# Shaping a minibinder against an abasic site processing protein

The target was an abasic site processing protein from Verrucomicrobiota, possibly a single domain of it. Its binding site was built mostly from loops, with a few strand residues, and combined hydrophobic patches with positively charged side chains.

Target sequence: MCGRYTWKATHGKKFKKLVKEPEEPPPPSYNRAPGQAHPTISSSSGSVQWQNRHWGNTKSESSSQVFFPINARSETVHEKPIFKDSFFQHRCLIPADGWFEWQVIEGQKYPHHIFSELDETFAFAGIGKTIHQQGSTRNVFSILTRSAPSNLLHIHHRAPVALTETQWEQWLDDKQDENSLLKIMQSTQPAWTVYQVSSRINSTRNNDPDVLIAGKGKQSLLF

Starting minibinder, 64 residues: MAKFYLDDDGEVYVHLENGIFIEVDAFAHQLSDRELEDKYNYLSASFGMTRDEFDELLDFLRSL

This is the structural model for those sequences.
């Protein structure tokens, strides 16, 4: 289940055919976490635009808190009451360079970085929601997930749904039909590759490029 | 305290004290002690679930 990702934000022009580059993008981060605001791409009134959204709903302290989990299973998102309005009305793209997963072996935790082997440009498939609470507005998102490919199963059984350039306009099109959306979520994924990183990734305060340096057993011998 | 939600399809969601909402495996109560410890370590590393929250989750799952 995706709970941490990287997007260096220096690559807004990779989406230039879809959307004009943002005027004030947030700072780059190699360690994007739930509860923080991140750049997303969505359609509003037929216009595709950058929009910062918080990953999940992290406001607490109220019994009237609105549910919005950080992930939603693509297999059922179209029928789950908490997600279906977001799926049909508020799809978004979450630009990413890769994500992290923790492998657990005999009580030990080994963080891994997963990215496109062929440097394919992608964005995660997302769903958004606008939450109105106590006179304020917060825009949130959830990342859609699917079964992980076989080469990642030793780490975790779920992976984010990645969309490549040919799918972005269809995904954001508010008139797109359900069957087409389901096929998009089941589409061929980028060829994922994986390597272990150091425990620096565990702290969300470490958002510099050094979180990507290979950890034990595979570091400098490979570069 | 964490808050737990069960949907109509039997999927379990957890609202952690750090504010994160996640889906969790509803079959955790059927796991061995070793498998339970591995599950805890994954949720703790990935989402910051505390030991107390994991114990509350297990109690919730066993009450179903």
């Amino acid at each position: 289940m995706c709970g941490r990702y990287t997007w260096k934000a220096t690559h807004g022009k990779k989406f230039k055919k879809l959307v004009k580059e943002p005027e004030e993008p947030p700072p780059p981060s190699y360690n994007r976490a739930p509860g923080q605001a991140h750049p997303t791409i969505s359609s509003s009134s037929g216009s595709v635009q950058w929009q910062n959204r918080h990953w999940g709903n992290t406001k607490s302290e109220s019994s009237s808190q609105v549910f919005f989990p950080i992930n939603a299973r693509s297999e059922t998102v179209h029928e789950k009451p908490i997600f279906k309005d977001s799926f049909f009305q508020h799809r978004c793209l979450i630009p990413a360079d890769g994500w992290f997963e923790w492998q657990v072996i005999e009580g030990q935790k080994y963080p891994h970085h997963i990215f496109s082997e062929l440097d394919e440009t992608f964005a995660f498939a997302g769903i958004g929601k606008t939450i109105h609470q106590q006179g304020s507005t917060r825009n949130v998102f959830s990342i859609l997930t699917r079964s992980a490919p076989s080469n990642l199963l030793h780490i975790h059984h779920r992976a984010p749904v990645a969309l490549t350039e040919t799918q972005w306009e269809q995904w954001l099109d508010d008139k797109q039909d359900e069957n087409s959306l389901l096929k998009i979520m089941q589409s061929t994924q980028p060829a994922w590759t994986v390597y272990q990183v150091s425990s620096r990734i565990n702290s969300t305060r470490n958002n510099d490029p050094d979180v990507l340096i290979a950890g034990k057993g595979k570091q400098s011998l490979l570069f | 305290m964490a808050k737990f939600y069960l949907d109509d399809d039997g999927e379990v969601y957890v609202h952690l004290e750090n504010g994160i909402f996640i889906e969790v495996d509803a079959f955790a109560h059927q796991l061995s002690d070793r498998e339970l410890e591995d599950k805890y370590n994954y949720l703790s590393a990935s989402f910051g679930m505390t030991r107390d929250e994991f114990d509350e989750l297990l109690d919730f799952l066993r009450s179903l």

In the starting design, strand 3 of the binder formed a backbone hydrogen bond with target I70, while acidic binder residues paired with target R73 and K80. Binder helix 1 lay against target W102, V104, K109 and H156. All structures and outcomes described here came from computational prediction and assessment of the interface, not from measurement.

## 1. Y5I and Y42W

Together, Y5I and Y42W left predicted affinity essentially unchanged, so the starting design remained the running best. On strand 1, isoleucine rested against target F67 as tyrosine had. On helix 1, binder Y42 had hydrogen-bonded to target E101, H156 and the M1 backbone. Tryptophan instead bonded to the target W102 backbone and packed against target M1, W102, V104 and H156. The added packing may have offset the lost polar contacts.

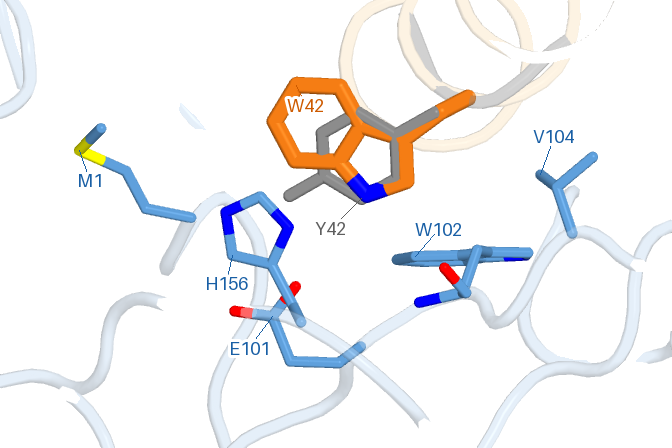
Y42W beside target M1, E101, W102, V104 and H156, with the old side chain in gray, the new one in orange and target residues in blue. Each close-up shows one of several predicted models, with close polar atoms joined by dashes; the text follows the consensus of the predictions, so the two can differ.

## 2. E11D and F21V

With E11D and F21V, the modelled interaction got stronger, and both mutations were carried forward. The shorter acid on strand 2 kept its salt bridge to target K80. On strand 3, valine preserved the backbone bond to target I70 and the packing against target F67 and P69, but lost target F68. Binder H15 also gained contact with target F67. Valine's preference for strands may have helped, although neither mutation was tested alone.

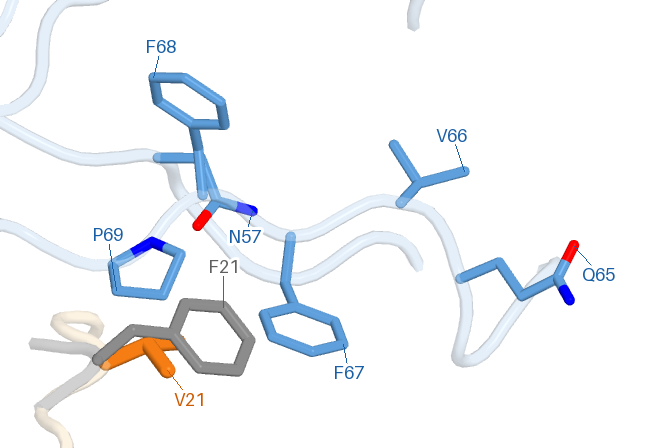
F21V with target N57, Q65, V66, F67, F68 and P69.

## 3. D11N and D38N

Predicted affinity decreased with D11N and D38N, and the variant was dropped. Binder N11 only grazed target K80, where aspartate had formed a salt bridge. On helix 1, N38 still touched target V104 but lost the hydrogen bond to the target G107 backbone. An amide has no charge and accepts hydrogen bonds less strongly than a carboxylate, so either replacement could have been costly.

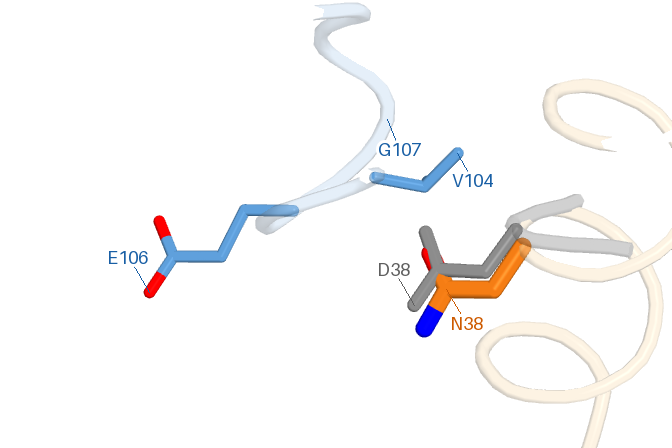
D38N near target V104, E106 and G107.

## 4. D9E and V21L

D9E and V21L made no appreciable difference to predicted binding, and the running best stood. The longer acid at binder loop position 9 still paired with target K80. Leucine kept valine's contacts and also reached target F68, while binder H15 lost target F67. Both positions appeared to accept a slightly longer side chain of similar chemistry.

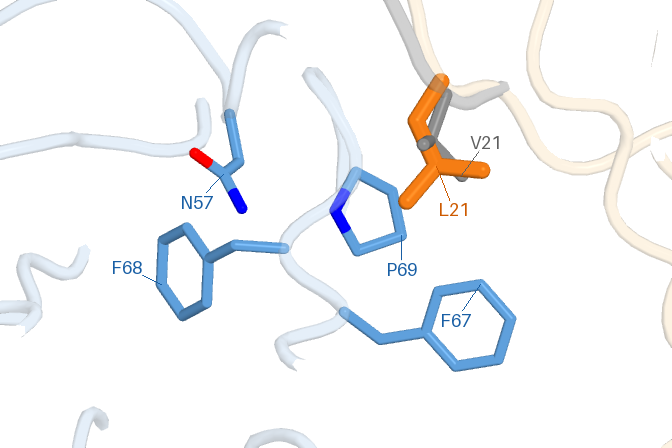
V21L alongside target N57, F67, F68 and P69.

## 5. Y13P and Y42N

The combination of Y13P and Y42N was expected to reduce affinity sharply and was discarded. On strand 2, binder Y13 had lain against target F67 and P69, while binder Y42 had bonded to target M1, E101 and H156. The variant could not be placed reliably, leaving its contacts unknown. Proline lacks a backbone NH and may have disrupted the sheet, and asparagine was probably too short to replace tyrosine.

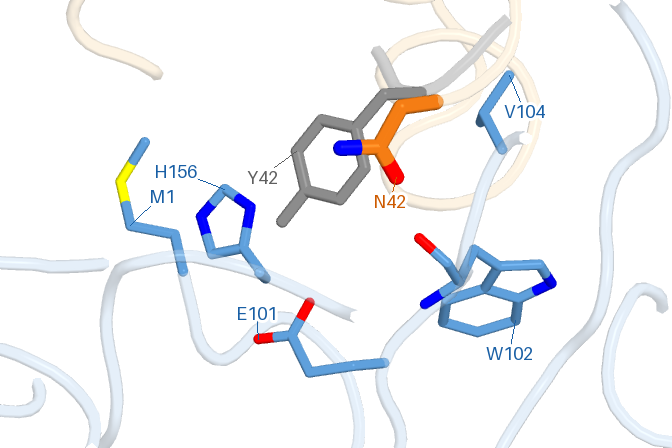
Y42N laid onto the earlier design's pose, with target M1, E101, W102, V104 and H156.

## 6. M1G and D52E

Predicted affinity held steady with binder mutations M1G and D52E, and neither was kept. The binder's first residue had only brushed target S63, and as glycine it made no lasting contact. Position 52, on helix 2, had no consistent target partner with either acid. There was apparently little to gain or lose at these peripheral sites.

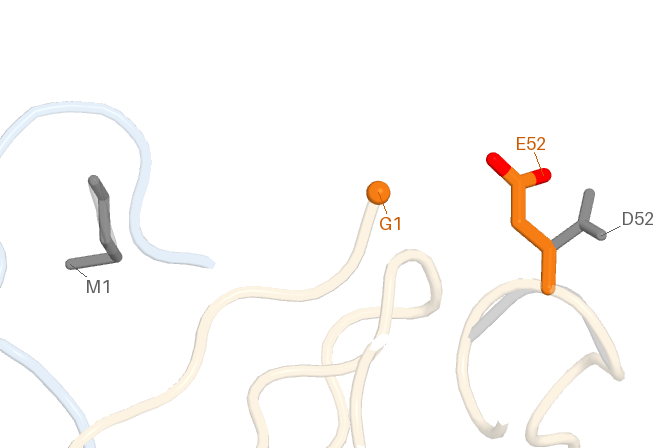
M1G and D52E, with the old binder laid onto the new pose and no target residue near enough to draw.

## 7. Y5W and L16D

The modelled interaction got much weaker with Y5W and L16D, so the running best was retained. Binder Y5 had packed against target F67, whereas L16, on strand 2, had no persistent target contact. No dependable arrangement of the new complex emerged. If leucine supported the binder's own core, a charge there could have destabilized the fold, though the bulk of tryptophan might also have interfered.

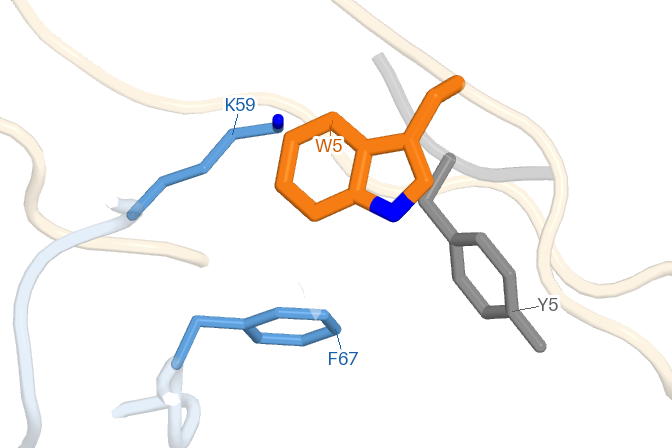
Y5W next to target K59 and F67.

## 8. G19R and S44K

G19R and S44K greatly decreased predicted affinity and were set aside. Binder G19, on strand 3, had lightly touched target N57, T58 and K59, and binder S44, on helix 1, had skimmed target K109. The new binding geometry was uncertain. Each mutation introduced a positive charge near a target lysine, making repulsion a plausible cause.

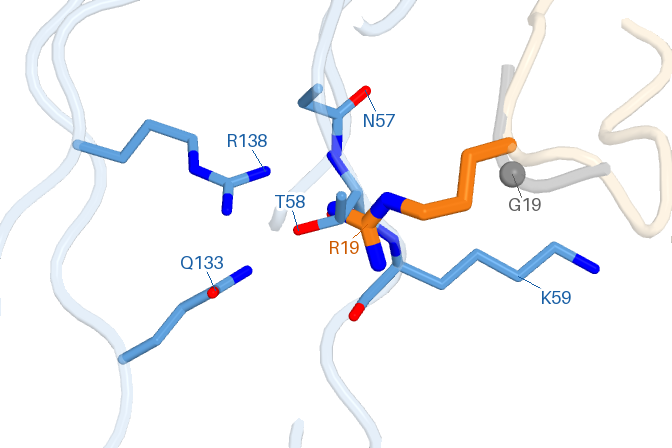
G19R superimposed on the earlier design's pose, with target N57, T58, K59, Q133 and R138.

## 9. L16V and E23S

For L16V with E23S, predicted binding was far weaker, and the pair was rejected. Binder E23, on strand 3, had formed a salt bridge with target R73 that a short, neutral serine could not reproduce. Binder L16 had no regular target partner, but shrinking it might have loosened the fold. The complex was too uncertain to reveal new contacts, and either mutation could have been responsible.

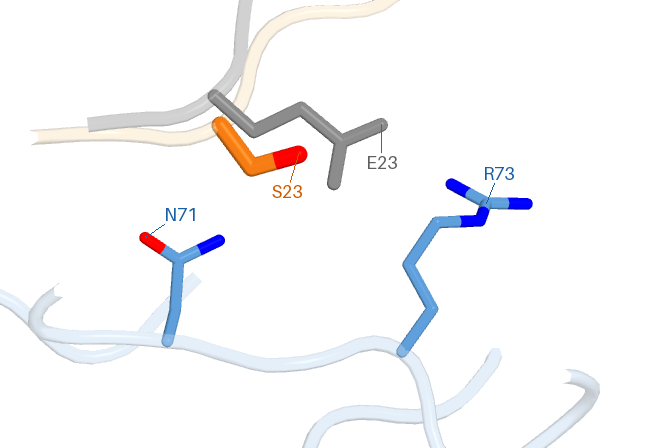
E23S with target N71 and R73.

## 10. D9Q and G19E

D9Q and G19E left the modelled interaction about as strong as before and were not adopted. Glutamine replaced the salt bridge to target K80 with a hydrogen bond, and binder Y13 also bonded to that lysine. Glutamate packed against target T58, which glycine had scarcely reached. Position 19 could therefore hold a larger side chain, suggesting that the loss in variant 8 arose from arginine in particular, from S44K, or from both.

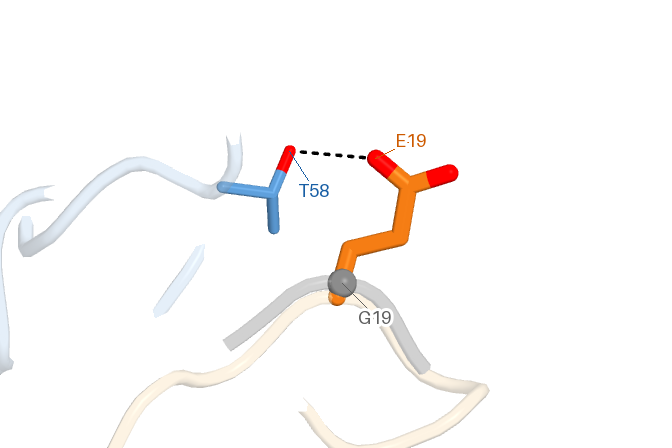
G19E beside target T58.

## 11. H15Y and V21L

H15Y and V21L were expected to have little effect on affinity, and the running best stayed in place. On strand 2, histidine had touched target F67. Tyrosine instead packed against target K59 and Q65, hydrogen-bonding to Q65 and the target backbone at T58 and K59. Leucine again added target F68. These richer contacts did not explain the flat outcome.

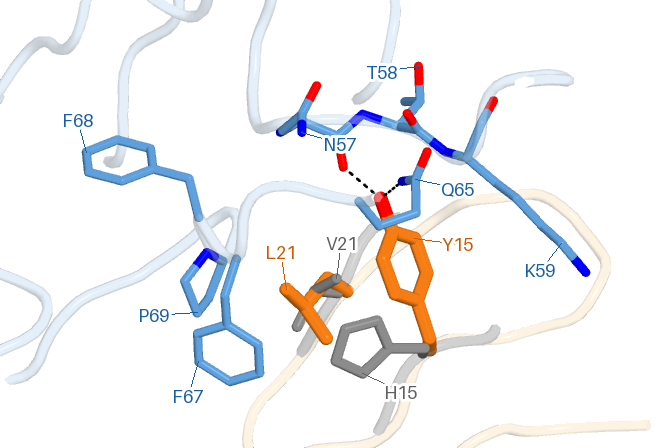
V21L and H15Y among target N57, T58, K59, Q65, F67, F68 and P69.

## 12. L16W and V21M

Predicted affinity fell steeply with L16W and V21M, and neither was carried forward. Methionine made the same target contacts as the tolerated leucine at position 21, and binder residue 16 still had no stable target partner. Elsewhere, binder I22 gained target M1, binder S44 bonded to target K109, and binder Y13 lost target F67. These shifts hardly accounted for so large a loss. Tryptophan may instead have crowded the binder's interior.

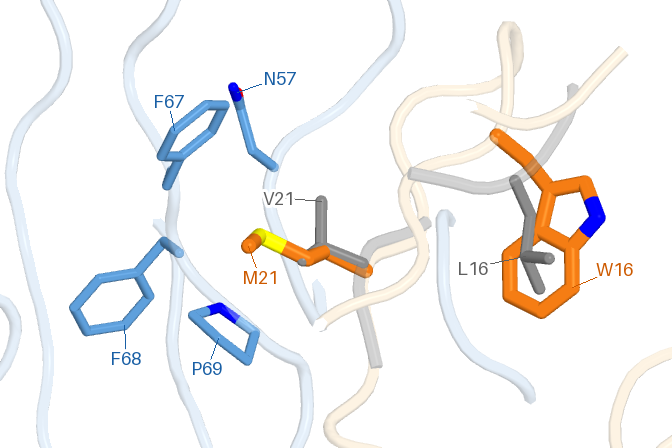
V21M and L16W, shown with target N57, F67, F68 and P69.

## 13. N41D and A45D

N41D and A45D made predicted binding much weaker, leaving the running best unchanged. On helix 1, N41 had fitted against target V104, G107 and K109, and A45 against target W102 and K109. No trustworthy placement was found for the variant. Despite the nearby lysine, burying carboxylates against valine and tryptophan may have cost more in lost hydration than charge attraction could repay.

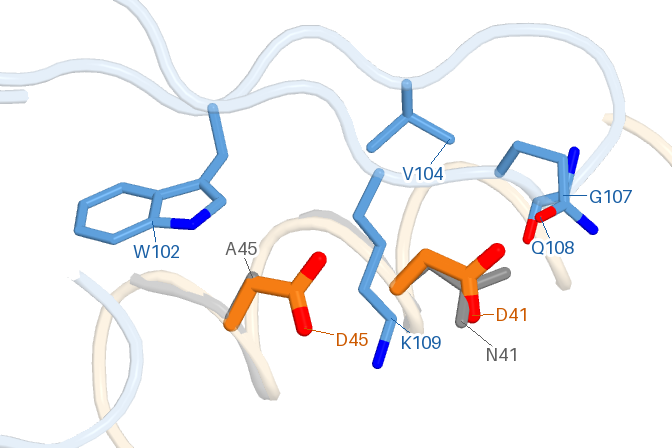
A45D and N41D overlaid on the earlier design's pose, with target W102, V104, G107, Q108 and K109.

## 14. L6K and H15V

Predicted affinity increased with L6K and H15V, and this variant became the running best. Position 6, on strand 1, made no sustained target contact before or after. Binder V15 packed against target Q65, whereas histidine had touched target F67, and binder V21 gained target F68. Valine may have steadied strand 2, but its effect could not be separated from that of the lysine.

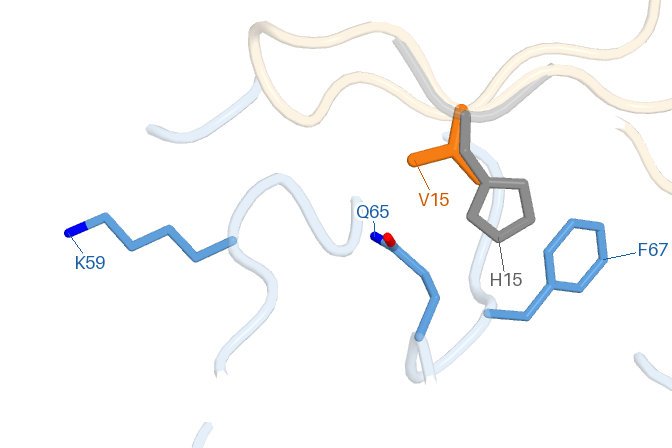
H15V near target K59, Q65 and F67.

## 15. A28L and R34A

With A28L and R34A, predicted binding was about the same, so neither was retained. Binder position 28, in a loop, and position 34, on helix 1, lacked consistent target contacts in both designs, which probably explained their tolerance. Binder D11 gained packing against target K80 without evident benefit.

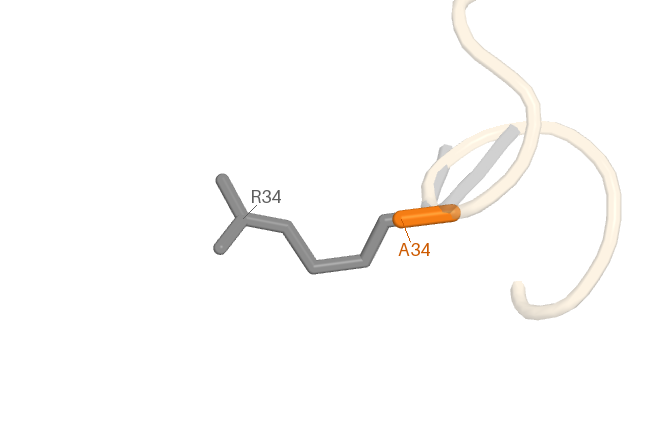
R34A, with no target residue close enough to be shown.

## The final design

The best design overall was variant 14, carrying L6K, E11D, H15V and F21V. Its predicted binding was far stronger than that of the starting design, and its interface was modelled with confidence.

Final sequence: MAKFYKDDDGDVYVVLENGIVIEVDAFAHQLSDRELEDKYNYLSASFGMTRDEFDELLDFLRSL

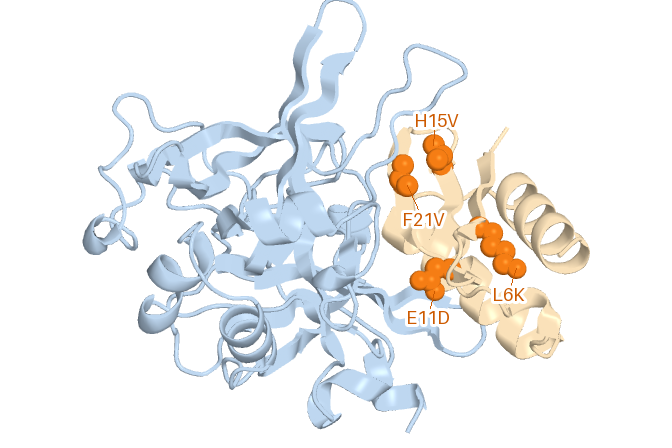
The final complex, with the target in pale blue, the binder in pale orange and the side chains changed from the start as orange spheres.

## What this target wanted from a binder

The predictions favored a binder strand that hydrogen-bonded to the target I70 backbone through position 21, flanked by hydrophobic binder residues I20 and I22. Compact valines at binder positions 15 and 21, together with Y13, covered target Q65 and F67 through P69, although each valine arrived with another mutation. Acids at binder positions 7, 9, 11 and 23 met target K80 and R73, with D11 bridging both in the final model. Position 9 also tolerated glutamine alongside G19E.

On helix 1, the favored design placed D38 against target V104, neutral N41 and small A45 near target K109, and hydrophobic F47 against target M1 and I70. Binder position 42 suited a large aromatic residue capable of hydrogen bonding.

The predictions disfavored variants that removed acids at binder positions 11, 23 or 38, added acids at 41 and 45, added positive charges at 19 and 44, or combined proline at 13 with asparagine at 42. These cautions all came from paired mutations. Every variant that replaced binder L16 also had far weaker predicted binding, suggesting that this leucine was worth preserving even without a steady contact with the target.